A phenylalanine sits on a helix at the heart of this target's binding site, and its broad, greasy ring is the feature a binder can hardly ignore. The target is the IIB subunit of a bacterial PTS sugar transporter, part of a system that phosphorylates sugars as it brings them into the cell. The binder is a nanobody. All structures and binding outcomes here are computer estimates based on predicted interfaces, and none has been measured.

Target sequence: MDFSLVRVDNRLVHGQIIETWLPFLRATRIIVVNDEVASSFFRETVIRMAVPREVDVLVYGVEEFGLSDNARQNEDGRTIVLFSGLNDIMRAFEDGFRFPSLNIGNLYSDDCTLRCSPSVALAATDIAHIRTLLESGVTVELRSVPSDKPLDVRALLAPGNEQGR

Starting nanobody: QVQLQESGGGLVQPGGSLRLSCIASGRTSGIDAVGWFRQVPGKERTFVSGIALKNGRTYYVNSVKGRFTISRDRAKNTVYLQMNSLKPEDTAVYYCAAQSLDTQKEYWGQGTQVTVSS

Computed backbone of the complex, before any changes:
């Protein structure tokens, strides 16, 4: 499976994706996996118009994506897959979506248990999802834009770093 | 803050025409698209037509294609919906909506009634 980026971003498609990740990865396709966007022609249309014409945009509901051939297909195109949160990516994972690595770019929760950066705050449920992915062999990095140094989440979840400070 | 004000609704006979206006005010520079929705009592609000503000691209649901035209006047911050060949099934409250991708904020007008009846 050769997705250039599998990313969690609360804002899905926005300026960081369009202006930094698309050119950095030379992406030719974006897959947006989100139930609300998939059920709203207006929201889907706004996304399609913001992305350059030469980049394909595909929109799926979470269950639709997880069961689709696109979740399992090894495409030679440079594809970015976007989820708005960890719960949806775990739903797709339970349906058979597999990926070697996950990027967390923007994820904010009011129930923050661990603040990793200005743009990433993890609730207890987020941490549980991350641990499940790590146990399955998925690497998880924090990185908002390509110019940031990627941070492996395991460094933040190690027992010495998590001692209730 | 963005405020949307619809106008142009009313009572019209089948086959007639109306033009709806949606005037945007406030900090409108971040709006990526404007759309029209309609709602019949007891049913969900449904999308009718939209326009992307950066490039002018327009979209229509099949039931209004060829009869409705969405357009904009950049100088007046106004989006129009020209509704021709109106049918009784077009009767609804019409709402204007605006969306920003960068903030994910949606803005809604209060609605204007369109009634197509003999």
């Amino acid at each position: 499976m050769d997705f250039s980026l599998v990313r969690v971003d609360n804002r899905l498609v926005h300026g960081q994706i369009i202006e930094t990740w698309l050119p950095f990865l030379r992406a030719t396709r974006i897959i947006v996996v989100n139930d609300e966007v998939a059920s709203s022609f207006f929201r889907e249309t706004v996304i399609r118009m913001a992305v350059p014409r030469e980049v394909d945009v595909l929109v799926y509901g979470v269950e639709e994506f997880g069961l689709s051939d696109n979740a399992r297909q090894n495409e030679d195109g440079r594809t970015i897959v976007l989820f708005s949160g960890l719960n949806d990516i775990m739903r797709a994972f339970e349906d058979g979506f597999r990926f070697p690595s996950l990027n967390i770019g923007n994820l904010y929760s009011d129930d923050c248990t661990l603040r990793c950066s200005p743009s990433v705050a993890l609730a207890a449920t987020d941490i549980a999802h991350i641990r499940t992915l790590l146990e399955s062999g998925v690497t998880v990095e924090l990185r908002s834009v390509p110019s940031d140094k990627p941070l492996d989440v395991r460094a933040l979840l190690a027992p010495g770093n998590e001692q209730g400070r | 803050q963005v405020q949307l004000q619809e106008s142009g609704g009313g009572l019209v006979q089948p086959g007639g025409s109306l033009r709806l206006s949606c005037i945007a005010s406030g900090r409108t520079s971040g709006i990526d698209a404007v759309g029209w929705f309609r709602q019949v009592p007891g049913k969900e609000r449904t999308f009718v037509s939209g326009i992307a503000l950066k490039n002018g691209r327009t979209y229509y649901v099949n039931s209004v294609k060829g009869r409705f035209t969405i357009s904009r006047d950049r100088a007046k911050n106004t989006v129009y919906l020209q509704m021709n060949s109106l049918k009784p099934e077009d009767t609804a409250v019409y709402y204007c909506a605006a969306q920003s991708l960068d903030t994910q904020k949606e803005y809604w007008g209060q609605g204007t009634q369109v009634t197509v009846s003999s």

Residues are numbered sequentially along each chain. The phenylalanine is the target's Phe42. In the starting model, the binder's Ala33 (CDR1), Phe37 and Phe47 (framework) and Gln99 (CDR3) all rest against it. Around it lie target Phe41, Thr45, Val46 and Met49, with three arginines, Arg11, Arg43 and Arg53, adding positive charge. From CDR2, binder Ala52, Arg57 and Tyr59 meet Met49. From CDR3, Leu101 touches Val46 and Ile47, Asp102 hydrogen-bonds to the backbone of Gly15, and Gln104 reaches Arg11 and Arg43.

Each trial changes the incumbent, the best design so far. Try to guess each outcome before reading on.

## Trial 1: CDR1, CDR2 and CDR3 together

The mutant is p.Val34Ile/p.Tyr59Lys/p.Glu106Asn. In the incumbent, binder Val34 lightly meets target Phe42, Tyr59 lies against Phe41, Thr45 and Met49, and Glu106 comes near Arg43. What happens when all three change?

Prediction: the triple swap is predicted to weaken binding, and the incumbent stays. The model finds no reliable placement for the mutant, so its new contacts cannot be read. One possible reason is charge: gaining a lysine and losing a glutamate both make the binder more positive, facing a site with several arginines. The three swaps are not separated, so none can be blamed alone.

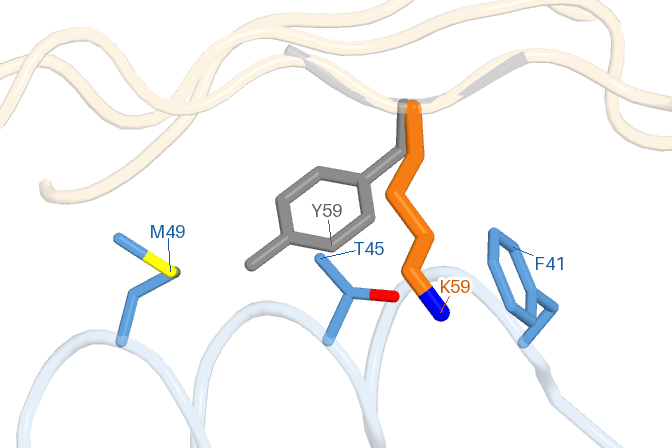
Close-up of p.Tyr59Lys, with the old side chain gray, the new one orange and target residues Phe41, Thr45 and Met49 blue. Here and below, any dashes link polar atoms that lie close in one sampled model; the text counts only contacts that most of the models share.

## Trial 2: Asp102 in CDR3

The mutant is p.Asp102Tyr. The incumbent's Asp102 uses its side chain to hydrogen-bond to the backbone of target Gly15. Can a large aromatic residue take over?

Prediction: the mutant ranks lower, and the incumbent is kept. No dependable pose emerges, so where Tyr102 goes is unknown. A likely factor is the loss of aspartate's negative charge beside a positively charged part of the target.

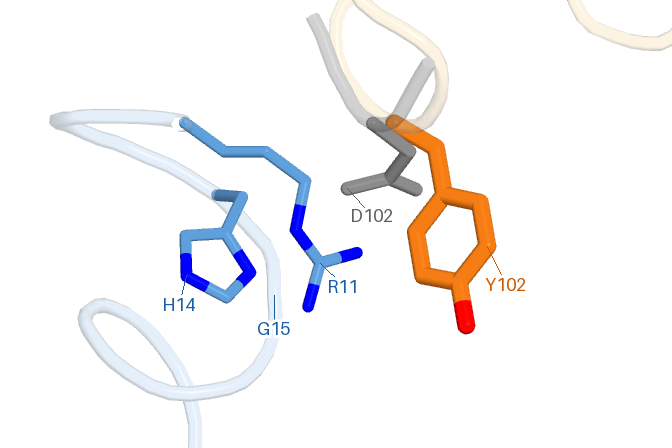
Close-up of p.Asp102Tyr with target residues Arg11, His14 and Gly15.

## Trial 3: Leu101 in CDR3

The mutant is p.Leu101Tyr. Leu101 nestles against target Val46 and Ile47, both greasy. Does a bigger, partly polar ring serve better there?

Prediction: a predicted loss, so the incumbent remains. The modelled position is too uncertain to list new contacts. Tyrosine is probably too bulky for the space leucine fills.

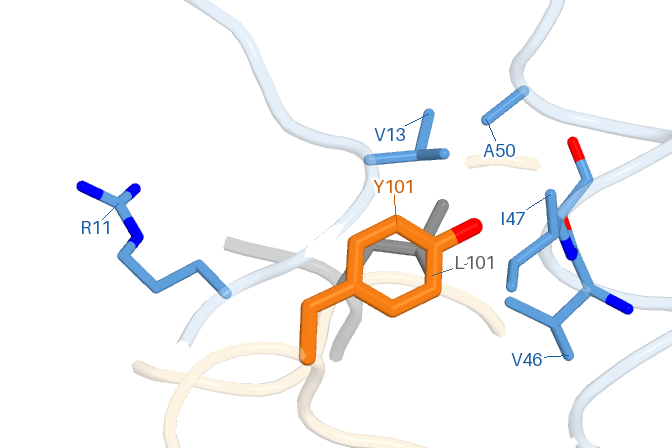
Close-up of p.Leu101Tyr with target residues Arg11, Val13, Val46, Ile47 and Ala50.

## Trial 4: Tyr59 in CDR2

The mutant is p.Tyr59Thr. Tyr59 covers target Phe41, Thr45 and Met49. What does the interface do when that ring shrinks to a small threonine?

Prediction: the swap is predicted to strengthen binding, and this mutant becomes the incumbent. Thr59 itself touches only Met49. Elsewhere, binder Phe47 now reaches Thr45, Arg57 hydrogen-bonds through its side chain to the backbone of Val51, and Ala97 meets Phe42. The smaller residue may simply leave its neighbors room to approach.

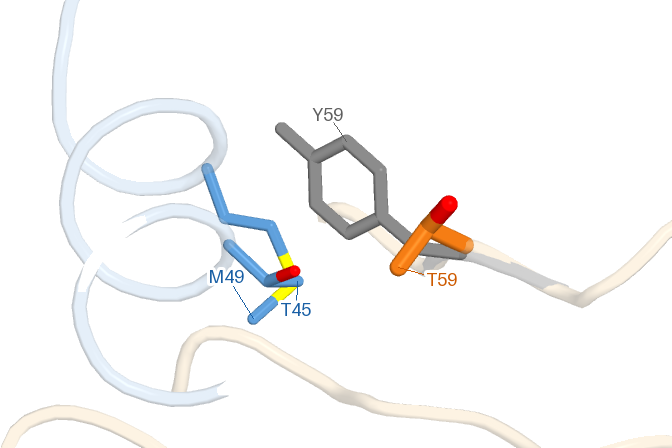
Close-up of p.Tyr59Thr with target residues Thr45 and Met49.

## Trial 5: Ala52 in CDR2

The mutant is p.Ala52Asn. Ala52 sits against target Met49. Is a longer, polar side chain welcome at this spot?

Prediction: the modelled interface improves, and the mutant is carried forward as the incumbent. Yet Asn52 makes only light contact with Met49 and Ala50. The contacts do not explain the gain.

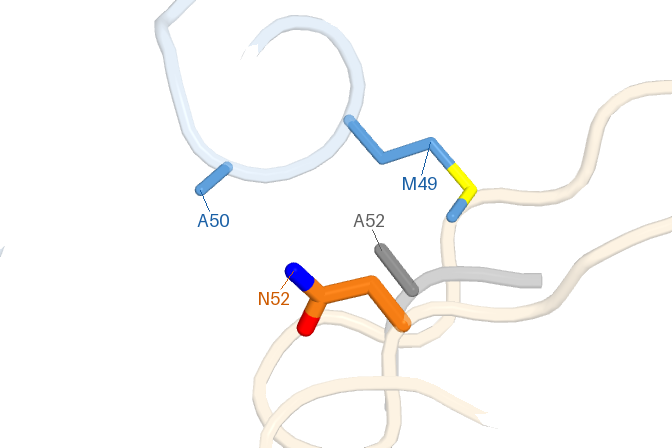
Close-up of p.Ala52Asn with target residues Met49 and Ala50.

## Trial 6: Leu101 again

The mutant is p.Leu101Phe. In the incumbent, Leu101 still lies against target Val46 and Ile47. Phenylalanine is greasy too, without tyrosine's hydroxyl. Does that make it a fair substitute?

Prediction: no; the swap brings a large predicted loss, and the incumbent holds. Again the model offers no trustworthy pose. Since both aromatic replacements fare worse, size looks a likelier problem than polarity.

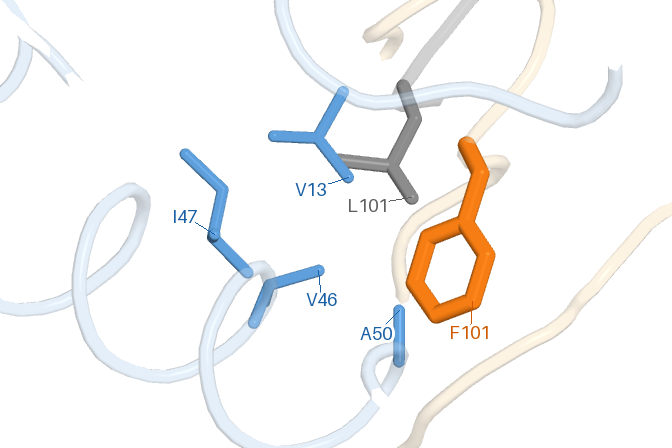
Close-up of p.Leu101Phe with target residues Val13, Val46, Ile47 and Ala50.

## Trial 7: Gly50 in CDR2

The mutant is p.Gly50Asn. Gly50 has no side chain and makes only slight contact with target Met49. Would asparagine put the empty space to use?

Prediction: binding is predicted to weaken, and the incumbent stays. Asn50 does gain a hydrogen bond to Thr45 and a firmer contact with Met49. However, Phe47 loses Thr45 and Thr59 loses Met49. The added side chain probably crowds neighbors that were already well placed.

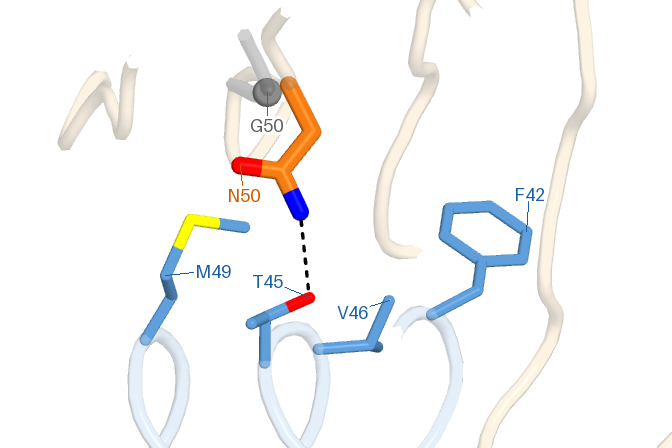
Close-up of p.Gly50Asn with target residues Phe42, Thr45, Val46 and Met49.

## Trial 8: Arg57 in CDR2

The mutant is p.Arg57Phe. Arg57's side chain hydrogen-bonds to the backbone of target Met49 and Val51 and lies along Met49 and Arg53, although Arg53 carries the same charge. Does removing that like-charge pairing help?

Prediction: this swap is predicted to impair binding severely, so the incumbent is retained. Phe57 keeps only its contact with Met49, while binder Asn52 picks up a hydrogen bond to Met49's backbone. The probable reason is that phenylalanine's side chain cannot form the hydrogen bonds arginine made.

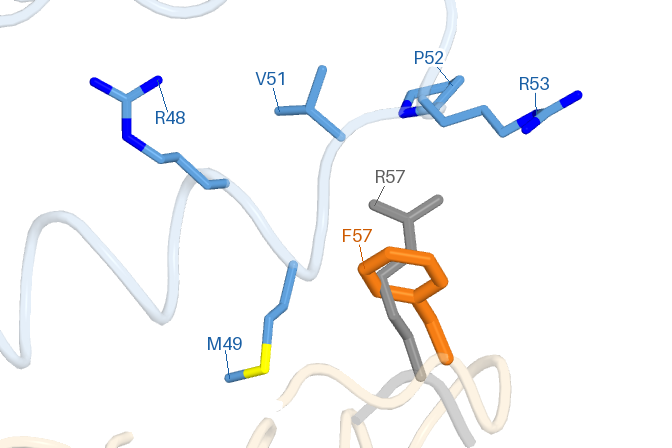
Close-up of p.Arg57Phe with target residues Arg48, Met49, Val51, Pro52 and Arg53.

## Trial 9: Arg57 with no side chain

The mutant is p.Arg57Gly. The residue being replaced is the same arginine, bonded to the backbone of target Met49 and Val51 and close to Arg53. What if nothing takes its place?

Prediction: the mutant ranks far lower, leaving the incumbent in place. The model cannot settle on a pose. Glycine, like phenylalanine, has no side chain able to replace the lost hydrogen bonds, which is the simplest inference.

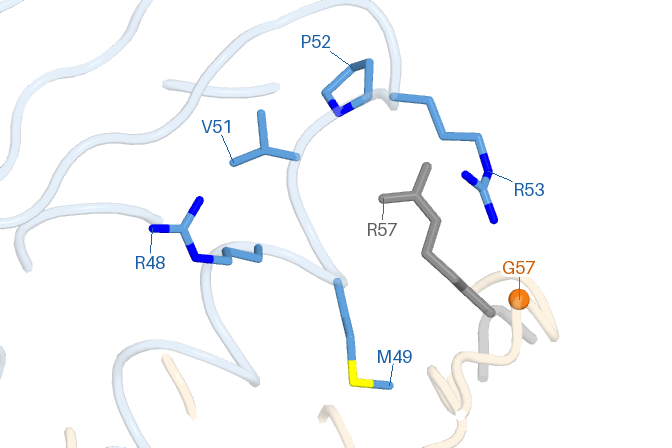
Close-up of p.Arg57Gly with target residues Arg48, Met49, Val51, Pro52 and Arg53.

## Trial 10: Asn52 in CDR2

The mutant is p.Asn52Gly. The incumbent's Asn52 only grazes target Met49 and Ala50. Is so slight a contact worth keeping?

Prediction: the modelled interface deteriorates, and the incumbent keeps Asn52. Gly52 still brushes Met49, and binder Leu101 loses its contact with Ile47. These small changes do not fully account for the result.

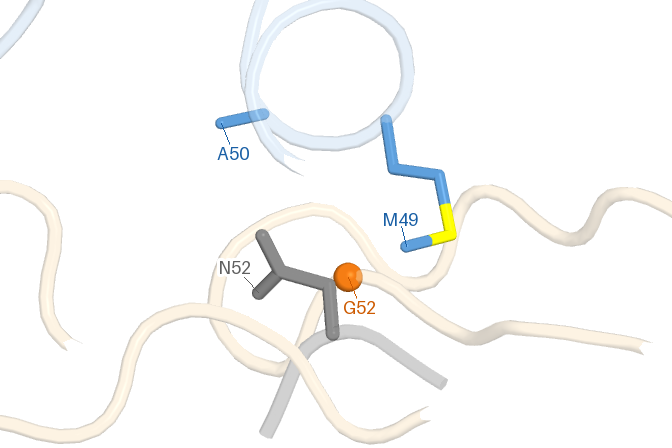
Close-up of p.Asn52Gly with target residues Met49 and Ala50.

## Trial 11: three leucines

The mutant is p.Arg57Leu/p.Gln99Leu/p.Asp102Leu. Arg57 bonds to the backbone of target Met49 and Val51, Gln99 touches Phe42, Arg43 and Val46, and Asp102 now forms a salt bridge with Arg11. Can a greasier surface make up for the lost polarity?

Prediction: a large predicted loss; the incumbent is unchanged. Leu57 just grazes Met49, Leu99 keeps the contacts of Gln99, and Leu102 lies against Arg11 without a salt bridge. Binder Glu106 gains a hydrogen bond to Ser40, but Asn55, Leu101 and Gln104 each lose a contact. Leucine can supply neither charge nor side-chain hydrogen bonds, a plausible cause at positions 57 and 102, though the swaps' shares cannot be separated.

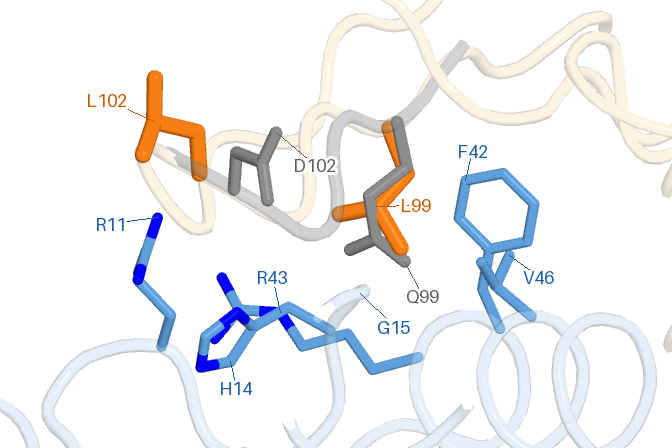
Close-up of p.Gln99Leu and p.Asp102Leu with target residues Arg11, His14, Gly15, Phe42, Arg43 and Val46.

## Trial 12: Gln104 in CDR3

The mutant is p.Gln104Glu. Gln104's side chain hydrogen-bonds to the backbone of target Arg11 and to Arg43, and its own backbone also bonds to Arg43. Is a negative charge beside an arginine an upgrade?

Prediction: the mutant ranks lower, and the incumbent stands. Glu104 does form a salt bridge with Arg43, but the bond to Arg11's backbone is gone. The new charge pair may not repay that loss.

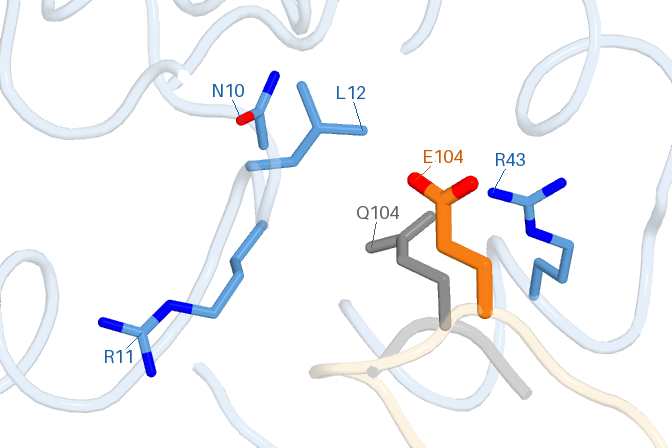
Close-up of p.Gln104Glu with target residues Asn10, Arg11, Leu12 and Arg43.

## Trial 13: Ala33, Arg57 and Gln99

The mutant is p.Ala33Val/p.Arg57Gln/p.Gln99Tyr. Ala33 touches target Val46; Arg57 bonds to the backbone of Met49 and Val51 beside like-charged Arg53; Gln99 covers Phe42, Arg43 and Val46. How does the combination fare?

Prediction: the combined swap is predicted to improve binding, and this mutant is the new incumbent. Val33 reaches Val46, Met49 and Ala50. Gln57 hydrogen-bonds to Arg53's backbone, and Tyr99 keeps Gln99's contacts while adding a hydrogen bond to Arg43. Asn52 now bonds to the backbone of Met49 and Ala50, although Asn55, Thr59 and Leu101 each give up a contact. Glutamine may help by staying polar without arginine's charge, but the three swaps share the credit.

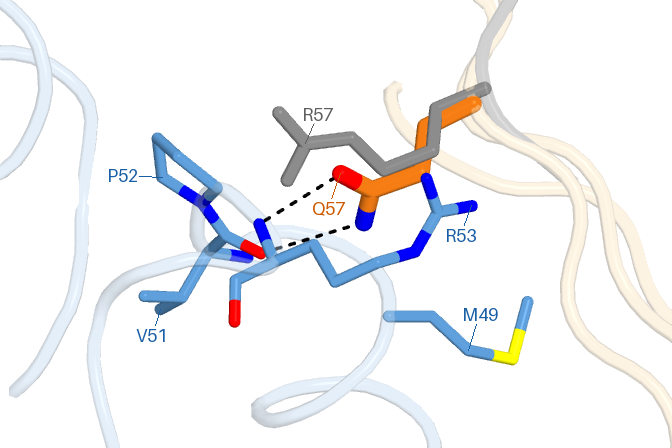
Close-up of p.Arg57Gln with target residues Met49, Val51, Pro52 and Arg53.

## Trial 14: two reversals and a shorter amide

The mutant is p.Val33Ala/p.Gln57Arg/p.Gln104Asn. Val33 touches target Val46, Met49 and Ala50, Gln57 bonds to Arg53's backbone, and Gln104 rests on Arg11. Do the older residues work better in this new setting?

Prediction: the trio is predicted to weaken binding, so the incumbent remains. Ala33 keeps only Val46. Arg57 regains several backbone hydrogen bonds, along with its like-charged neighbor Arg53, and Asn104 makes only faint contacts. Asn52 loses its backbone bonds. Smaller side chains at 33 and 104 may reach less of the target, but no single swap can be held responsible.

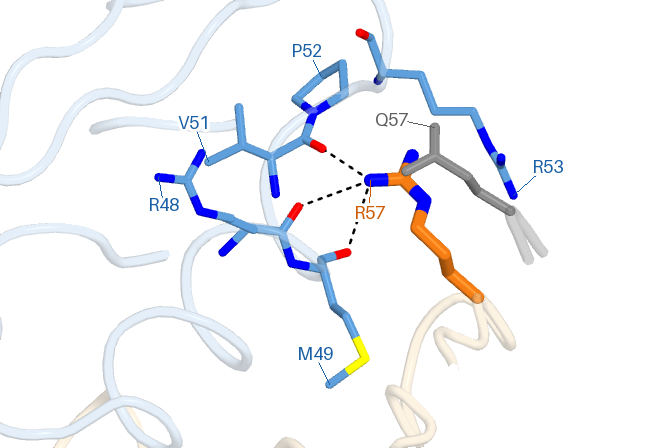
Close-up of p.Gln57Arg with target residues Arg48, Met49, Val51, Pro52 and Arg53.

## Trial 15: Val33, Gly35 and Asp102

The mutant is p.Val33Ser/p.Gly35Phe/p.Asp102Asn. Val33 touches target Val46, Met49 and Ala50, Gly35 has no lasting contact, and Asp102 pairs with Arg11. Could a new ring at 35 offset the other changes?

Prediction: binding is predicted to suffer greatly, and the incumbent is kept. Phe35 does reach Thr45, Val46 and Met49, but Ser33 loses its steady contacts and Asn102 only skims Arg11, His14 and Gly15. Asparagine has no charge with which to keep the salt bridge, a likely contributor within an unseparated trio.

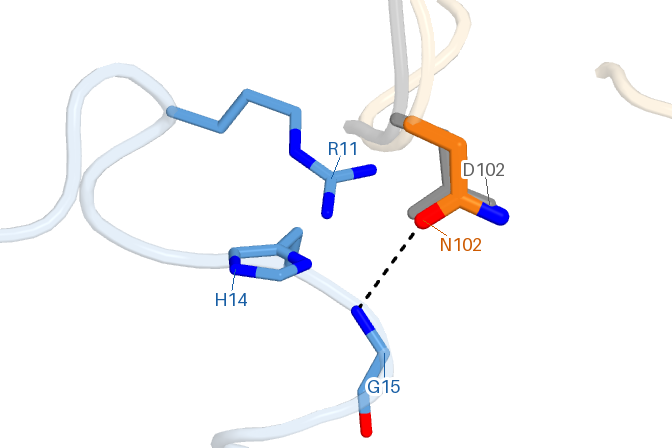
Close-up of p.Asp102Asn with target residues Arg11, His14 and Gly15.

## Trial 16: Gly50 again

The mutant is p.Gly50Tyr. Gly50 still makes only slight contact with target Met49. Might a large ring gain more than asparagine did?

Prediction: the mutant ranks far lower, and the incumbent is unchanged. Tyr50 lies against Met49, but binder Phe47 loses that same methionine and Tyr99 loses its contacts with Arg43. Crowding is again the likeliest reading.

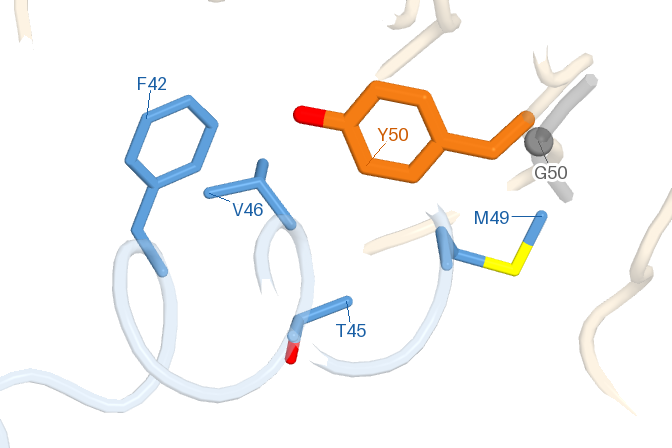
Close-up of p.Gly50Tyr with target residues Phe42, Thr45, Val46 and Met49.

## The best design

The best design overall is the Trial 13 mutant, which carries Val33, Asn52, Gln57, Thr59 and Tyr99. It is predicted to bind far better than the starting nanobody, with moderate confidence in its modelled interface.

Final nanobody: QVQLQESGGGLVQPGGSLRLSCIASGRTSGIDVVGWFRQVPGKERTFVSGINLKNGQTTYVNSVKGRFTISRDRAKNTVYLQMNSLKPEDTAVYYCAAYSLDTQKEYWGQGTQVTVSS

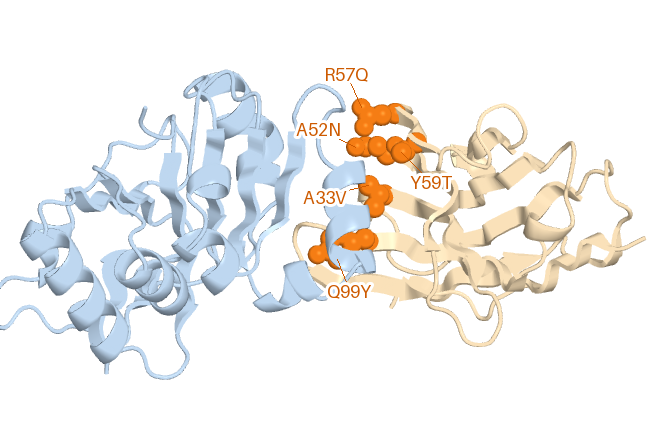
The whole final complex, with the target pale blue, the binder pale orange and the side chains that differ from the start shown as orange spheres.

## What this target wants from a binder

The predictions favor a greasy center with polar and charged contacts around it. Binder Phe37, Phe47 and Trp108 cover target Phe42 or its neighbors, though none of the three was varied. Leu101 appears to need its modest size, since both aromatic replacements rank lower.

At position 102, the predictions favor aspartate, which can pair with target Arg11; every uncharged replacement does worse, though two of them came with other swaps. Position 57 seems to need a polar side chain that can reach the target's backbone. Phenylalanine and glycine are both costly there, while glutamine appears in the best design. Whether glutamine itself beats arginine remains unproven, as do the separate merits of Val33 and Tyr99.

Position 52 favors asparagine over alanine or glycine, and position 59 favors threonine over tyrosine. Gln104 is better left alone than made acidic. Gly50 should stay bare: both larger residues made contacts of their own but cost neighboring ones. The broader lesson is to judge a swap by what the whole interface keeps, and not only by what the new side chain touches.